The target was a tail fiber assembly protein from Arsenophonus, or possibly one domain of it. The site was a patch of strands and loops near its N-terminus, rich in aromatic and other hydrophobic side chains.

Target sequence: MFRLFKAYTYTSDTHELLGPCDAYTDETHDILPFHTEKKPIDKKEGFAVVFNEQNQEWEYQEDHRGLVLFDTKSGQSVTLEKLGKVPAYLTPLAPESEFDVWDGEKWVKDVEAETLAKRQQLEGLKQQKLYEATKIITPLQDAVYLDMATEEEKTQLRNWTLYRLNLHRKDISTAPDIDWPIKPE

Starting minibinder, 93 residues: SSGMTDEEKLDFAEELLQAMEDEVDNMPIFLGEKAAKEAGRRLERMKEKALREVAKEHGVKVGDFSPEQYLEAMSNNARAFQKMYRETYKASQ

This is the structural model for those sequences.
């Protein structure tokens, strides 16, 4: 004959309390898995109520789920999704830049890495400016070669060629403040 | 069985059925999505089988069940379902 009784369910993964349920069992069998007749301990702020199957007791586990923290190695944000204490490699302190490095207590900027990255960025900008100038110069050169250039086109060719030459000669090792050649009109 | 009124037998049978249905609804949480989908399909077949077997045993149609016969069918279904649940759990761990 079946026995009907009040029980409590918990999740299969974390064993966190789900809530009360109506349970049933044949007199010759134990309660179904993930069910217990043990009454849960009272809810407590900052904690989850979790069933310990070895002890057959309800316990508290720290509940920091949803908290946004920062990985001290990578600087990336992490939202906690698991019960338990906050891992030691996570900090509530956000890095201010991608060049910040965790020293064990705070974020400290790696100035050498920042300087290198800025030089790489400026080299890219220089190459972009050179490419743009070349796109303007090429049709002007064609017009002069074919003896089809207007006086304005001849002037523009000279100005843009001088600009491109000045760009090519620009030393970017003096970053971060680059005095770029001024584009022709 | 012993000492229950007809109304009590019907109420108990419906409570068993409701408990089995609730178990299927919670099964993705307990045993995973695949097992839960299979259990839901099996519960429906197992209920039909339990009804048929009691009908055959007593020489009656399912619609003509006494409260005791309905309780017998639902008890048989509950026993089979829990056996399946425990087998599924054991296979998963």
């Amino acid at each position: 004959m079946f026995r009907l009784f009040k029980a409590y369910t918990y999740t299969s993964d974390t064993h966190e309390l789900l809530g009360p349920c109506d349970a049933y069992t044949d007199e010759t069998h134990d309660i179904l898995p993930f069910h217990t007749e043990k009454k849960p301990i009272d809810k407590k702020e900052g904690f989850a109520v979790v069933f310990n199957e070895q002890n057959q007791e309800w316990e508290y586990q720290e509940d920091h789920r949803g908290l946004v923290l920062f990985d001290t190695k990578s600087g990336q944000s992490v939202t906690l999704e698991k019960l338990g204490k906050v891992p030691a490699y996570l900090t509530p302190l956000a890095p201010e830049s991608e060049f910040d490095v965790w020293d064990g207590e705070k974020w400290v900027k790696d100035v050498e890495a920042e300087t290198l990255a800025k030089r790489q960025q400026l080299e890219g900008l220089k190459q972009q400016k050179l490419y743009e100038a070349t796109k303007i110069i090429t049709p002007l050169q064609d017009a002069v070669y074919l003896d089809m250039a207007t006086e304005e086109e001849k002037t523009q060719l000279r100005n843009w060629t001088l600009y491109r030459l000045n760009l090519h000669r620009k030393d970017i090792s003096t970053a971060p403040d680059i005095d770029w050649p001024i584009k022709p009109e | 069985s012993s000492g229950m009124t007809d109304e009590e037998k019907l109420d108990f049978a419906e409570e068993l059925l409701q408990a089995m249905e609730d178990e299927v609804d919670n099964m993705p949480i307990f045993l995973g999505e695949k097992a839960a989908k299979e259990a839901g399909r099996r519960l429906e077949r197992m209920k039909e089988k339990a009804l048929r077997e009691v009908a055959k045993e007593h020489g009656v149609k399912v619609g003509d069940f006494s409260p005791e016969q309905y309780l017998e069918a639902m008890s048989n279904n509950a026993r089979a379902f829990q056996k399946m649940y425990r087998e599924t759990y054991k296979a998963s761990q």

All structures and outcomes here were computed, and none was confirmed by experiment.

The binder met the target with helices 1 and 3. Both lay against target Phe2 and Tyr24, while binder Phe30, Tyr85 and Tyr89 engaged the target loop from Leu32 to His35. Each mutant was made from, and compared with, the best design so far, called the reference.

## Mutant 1: A78G/Q82V

Introducing A78G/Q82V decreased predicted affinity. In helix 3, Ala78 had rested on target Phe2 and Tyr24, and Gln82 had hydrogen-bonded to the Tyr24 backbone. The mutant could not be placed reliably. Glycine tends to loosen helices and valine's side chain cannot hydrogen-bond, so either swap could have been responsible.

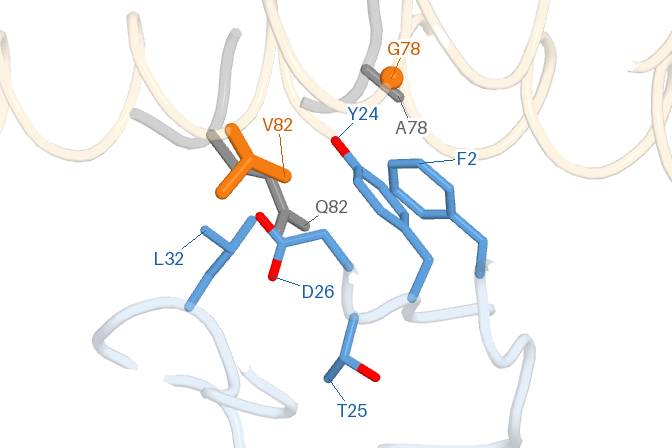
A78G/Q82V near target Phe2, Tyr24 and Leu32, with old side chains gray, new ones orange and target residues blue. Here and below, any dashes link polar atoms that lie close in one sampled model; only those that persist from model to model count as bonds in the text.

## Mutant 2: F30W/R86M

Here F30W/R86M lowered predicted binding. Binder Phe30 had nestled among target Thr9, Leu18, Phe34 and His35, while Arg86 had hydrogen-bonded to the backbone of target Asp30. No dependable complex emerged. Tryptophan may have been too bulky, or the arginine's bond may have mattered.

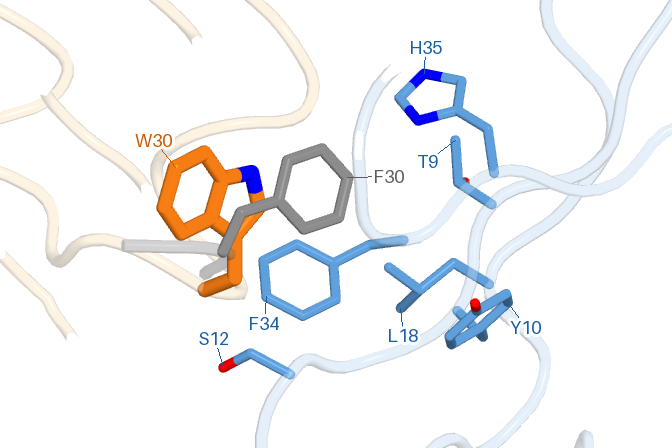
F30W among target Thr9, Leu18, Phe34 and His35.

## Mutant 3: R79K/Q82M

The R79K/Q82M variant showed reduced binding in the prediction. Binder Arg79 had contacted target Phe2 and formed a salt bridge with target Asp26, and Gln82 had bonded to the target backbone. The new arrangement was too uncertain to show which contacts survived or which swap was to blame.

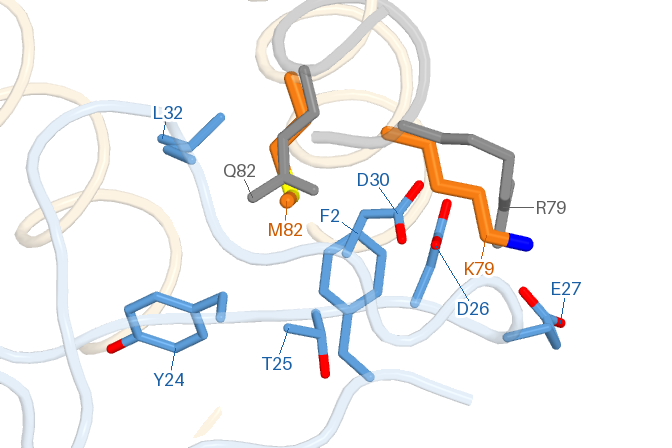
R79K/Q82M near target Phe2, Tyr24, Asp26 and Leu32.

## Mutant 4: N26R

Per the model, N26R probably boosted affinity. Asn26, in helix 1, had made no consistent contact, whereas arginine lay against target Cys21 on a strand. The benefit plausibly came from its longer reach, since no salt bridge appeared. This mutant became the reference.

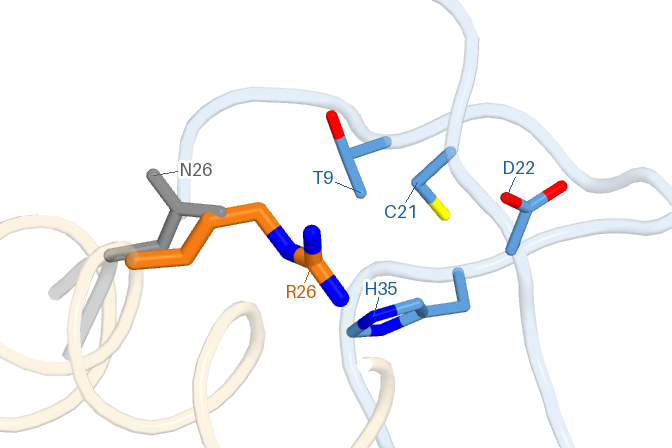
N26R near target Thr9, Cys21, Asp22 and His35.

## Mutant 5: R79P/F81G

Putting R79P/F81G into the binder decreased its predicted affinity. Pro79 still met target Phe2 but lost the bridge to Asp26, and Gly81 gave up a glancing contact with target Tyr24. Helix 1 gained some contacts but lost hydrogen bonds to target His35 and Ser12, and binder Asp22 approached the like-charged target Asp22. Proline and glycine both suit helices poorly, which might explain such widespread changes.

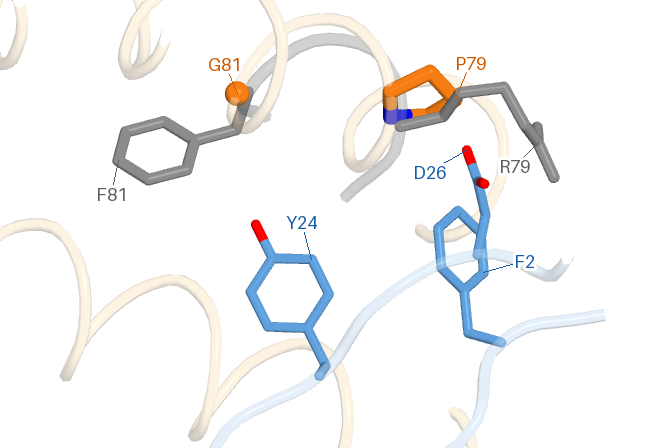
R79P/F81G beside target Phe2, Tyr24 and Asp26.

## Mutant 6: F12M

Here F12M kept modelled binding about steady. Methionine covered target Phe2 and Leu4 just as phenylalanine had, suggesting that this helix 1 position did not require a ring. The reference kept Phe12, since ties were not carried forward.

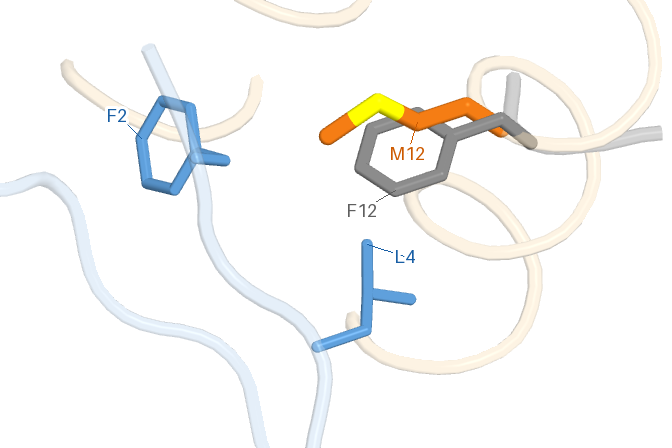
F12M against target Phe2 and Leu4.

## Mutant 7: L16K

The L16K variant showed greatly reduced predicted binding. Leu16, in helix 1, had sat against the rings of target Phe2 and Tyr24, and with lysine the binder found no convincing placement. The likely cause was the cost of burying a charge in a hydrophobic patch.

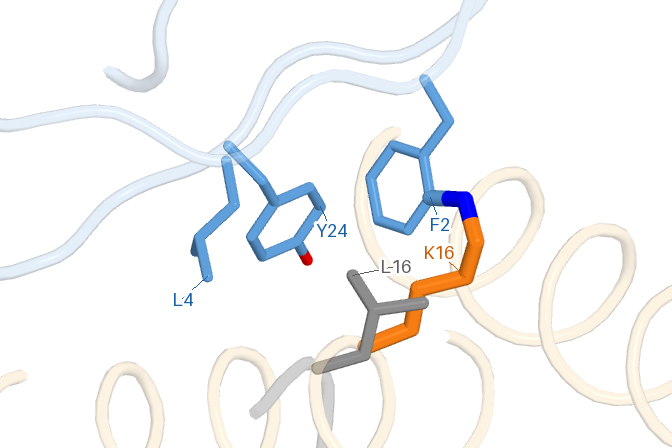
L16K beside target Phe2, Leu4 and Tyr24.

## Mutant 8: R79K

Per the model, R79K probably did not alter affinity. Lysine retained the contact with target Phe2, although the bridge to target Asp26 disappeared, as did a backbone hydrogen bond from binder Ile29 to target Ser12. Neither seemed essential in this reference.

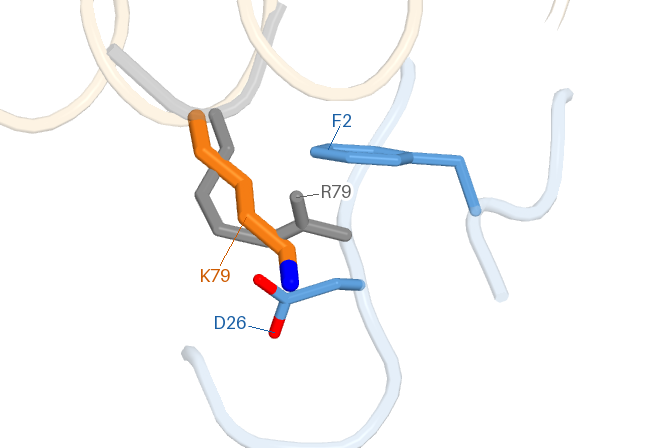
R79K near target Phe2 and Asp26.

## Mutant 9: A19I/F81Y

Introducing A19I/F81Y increased predicted affinity. Ala19, in helix 1, had reached only target Tyr24, while isoleucine also spread over Leu4, Asp22 and Ala23 on the target's strands. Binder Tyr81 merely grazed Tyr24, as Phe81 had, and binder Ala78 gained a backbone hydrogen bond to that tyrosine. Fuller packing at position 19 was a plausible explanation, but neither swap was tested alone. Both entered the reference.

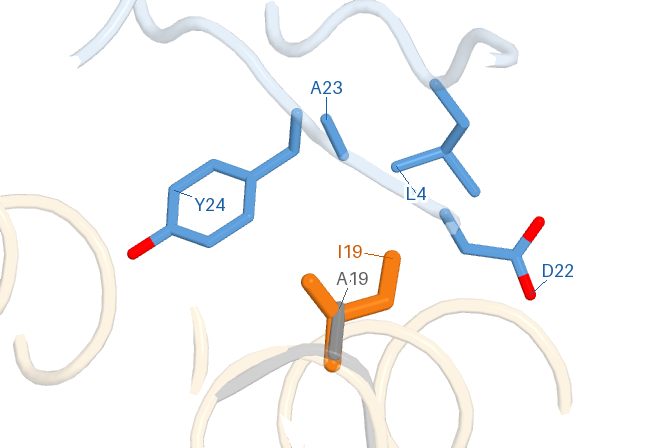
A19I against target Leu4, Asp22, Ala23 and Tyr24.

## Mutant 10: E23N

With E23N, computed binding held roughly steady. Binder Glu23 had touched target Leu32 and hydrogen-bonded to target His35. Asparagine kept that bond and traded the Leu32 contact for a hydrogen bond to the backbone of target Asp22, so a negative charge appeared unnecessary.

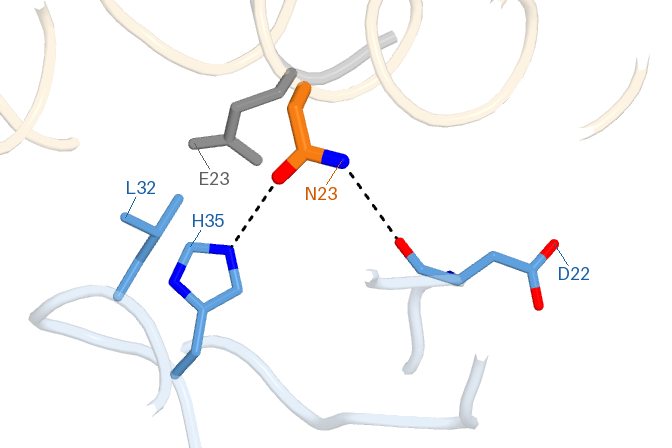
E23N near target Asp22, Leu32 and His35.

## Mutant 11: R79K/Q82K

The R79K/Q82K variant showed essentially unchanged predicted binding. Lys79 made lighter contact with target Phe2. Lys82 preserved glutamine's packing against target Tyr24 and Leu32 and its bond to the Tyr24 backbone, adding another to the backbone of target Asp30. Binder Arg86 switched from that backbone to a salt bridge with Asp30. Lysine apparently could do glutamine's job.

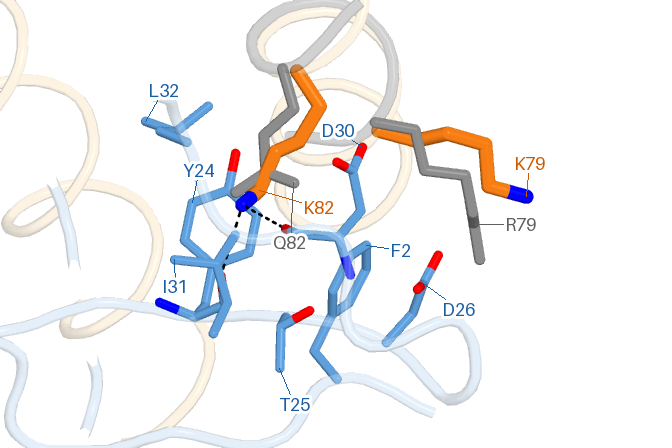
R79K/Q82K near target Phe2, Tyr24, Asp30 and Leu32.

## Mutant 12: A78R/Y81F

Per the model, A78R/Y81F probably lowered affinity by a wide margin. Ala78 had fitted against target Phe2 and Tyr24. Arginine bonded to the Tyr24 backbone but left Phe2, and binder Met20, Gln82 and the new Phe81 all lost touch with Tyr24, though contacts formed elsewhere. Since earlier references had carried Phe81, crowding by arginine seemed the likelier cause, but it was not isolated.

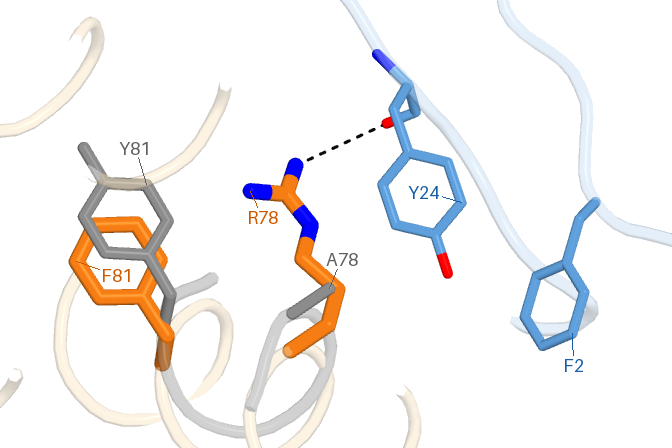
A78R/Y81F beside target Phe2 and Tyr24.

## Mutant 13: L31F

Introducing L31F increased the binder's predicted affinity. Leu31, in helix 1, had no lasting contact, whereas phenylalanine reached target Phe34, already a partner of binder Phe30 and Tyr89. The added ring probably extended this aromatic cluster. The swap joined the reference.

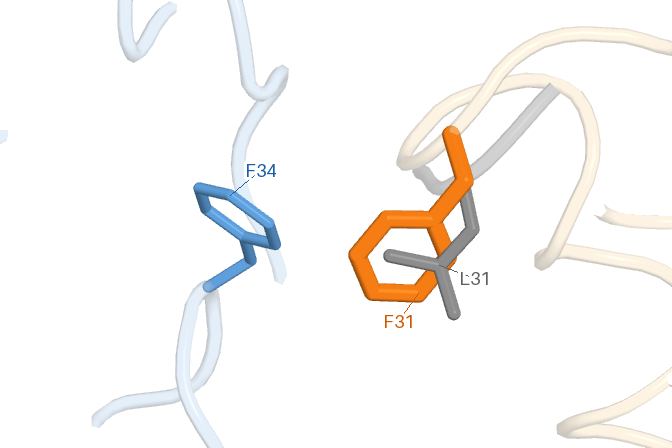
L31F beside target Phe34.

## Mutant 14: L16V

Here L16V left predicted binding about level. The shorter valine only brushed target Leu4 and Tyr24, where leucine had pressed against Phe2 and Tyr24. Binder Phe12 picked up target Met1, and binder Glu23 lost its bond to target His35. Reduced bulk at position 16 seemed much easier to accept than a charge.

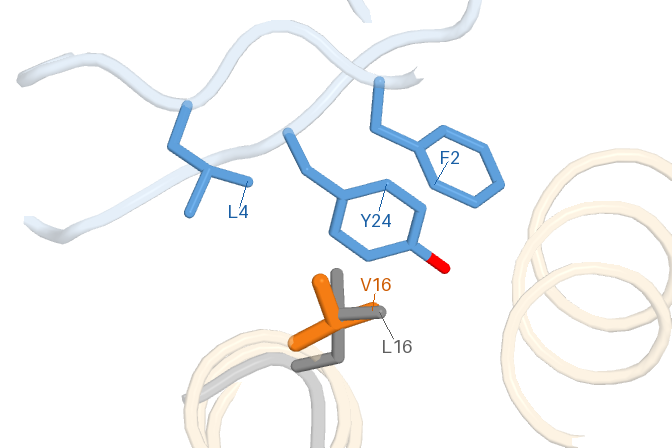
L16V near target Phe2, Leu4 and Tyr24.

## Mutant 15: Q82M

The Q82M variant showed little change in modelled binding. Methionine stayed against target Tyr24 and Leu32 without the backbone hydrogen bond, while binder Arg79 gained a salt bridge to target Glu27. Each swap in mutant 3 had now been tolerated alone, so that loss may have reflected their combination or the earlier background.

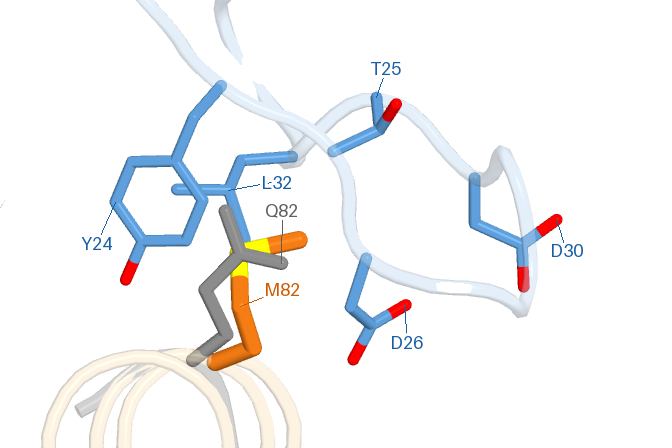
Q82M near target Tyr24, Asp30 and Leu32.

## Mutant 16: L16I

Per the model, L16I probably left affinity where it was. Isoleucine held on to target Phe2 but not Tyr24, again suggesting that hydrophobic character mattered more here than exact shape.

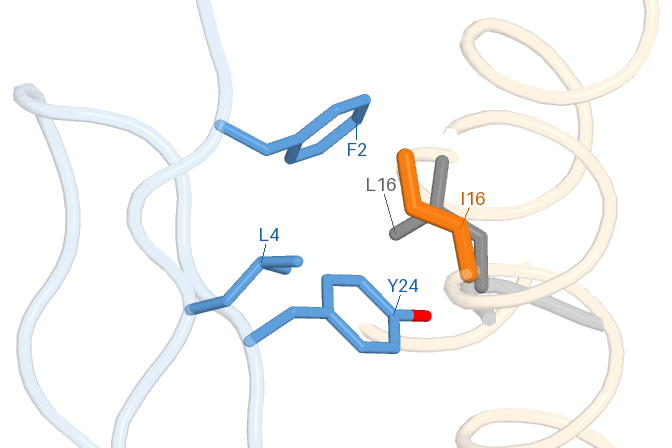
L16I beside target Phe2, Leu4 and Tyr24.

## Mutant 17: E15M/S75M

Introducing E15M/S75M left predicted affinity about the same. Met15 lay on target Leu4 and Met75 on target Phe2, as their predecessors had, and binder Arg79 gained a bridge to target Glu27. The greasier side chains found no new partners, perhaps explaining the tie.

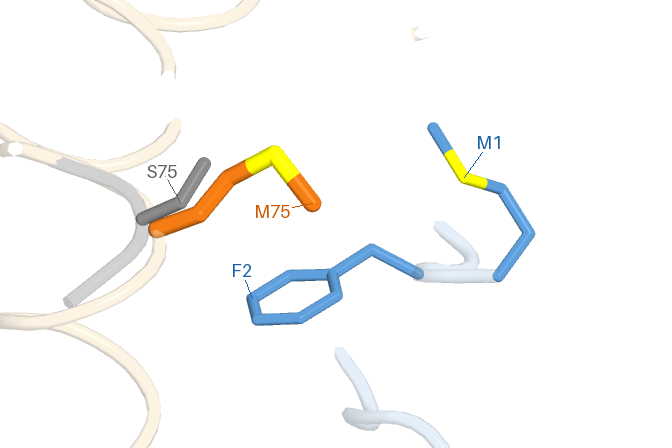
S75M near target Met1 and Phe2.

## Mutant 18: S75V

Here S75V kept computed binding roughly steady. Like serine, valine contacted target Phe2 from helix 3, and binder Arg79 again paired with target Glu27. Extra hydrophobicity at position 75 seemed to offer little.

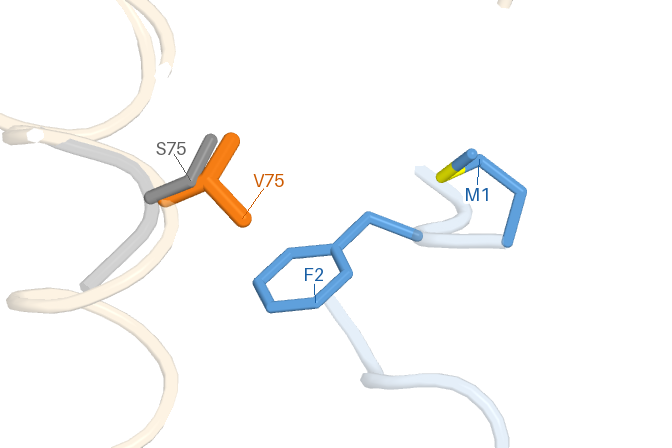
S75V near target Met1 and Phe2.

## The best design and what the target wants

The best design was mutant 13, carrying A19I/N26R/L31F/F81Y. It ranked far above the start, and its interface was predicted with confidence.

Final sequence: SSGMTDEEKLDFAEELLQIMEDEVDRMPIFFGEKAAKEAGRRLERMKEKALREVAKEHGVKVGDFSPEQYLEAMSNNARAYQKMYRETYKASQ

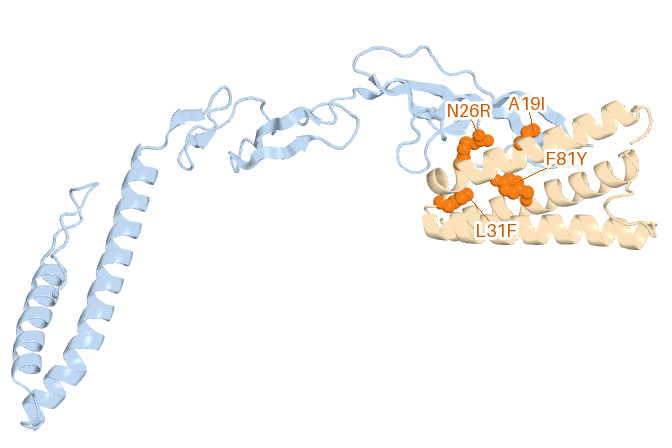
The final complex, with the target pale blue, the binder pale orange and the A19I/N26R/L31F/F81Y side chains as orange spheres.

The predictions favored hydrophobic cover over target Phe2, Leu4 and Tyr24. On the binder, that meant phenylalanine or methionine at 12, an aliphatic residue at 16, Met20, a small Ala78, and Ile19, which arrived together with Tyr81. They also favored a long Arg26 reaching target Cys21, and aromatic residues at binder positions 30, 31, 85 and 89 around the target loop from Leu32 to His35.

Binder positions 15, 23, 75 and 79 allowed some variety, and position 82 accepted glutamine, lysine or methionine in later references, each long enough to span target Tyr24 and Leu32. The predictions argued most strongly against a charge at 16 and, on the evidence of a paired swap, bulk at 78. With the same caveat, they disfavored tryptophan at 30 and glycine or proline in helix 3.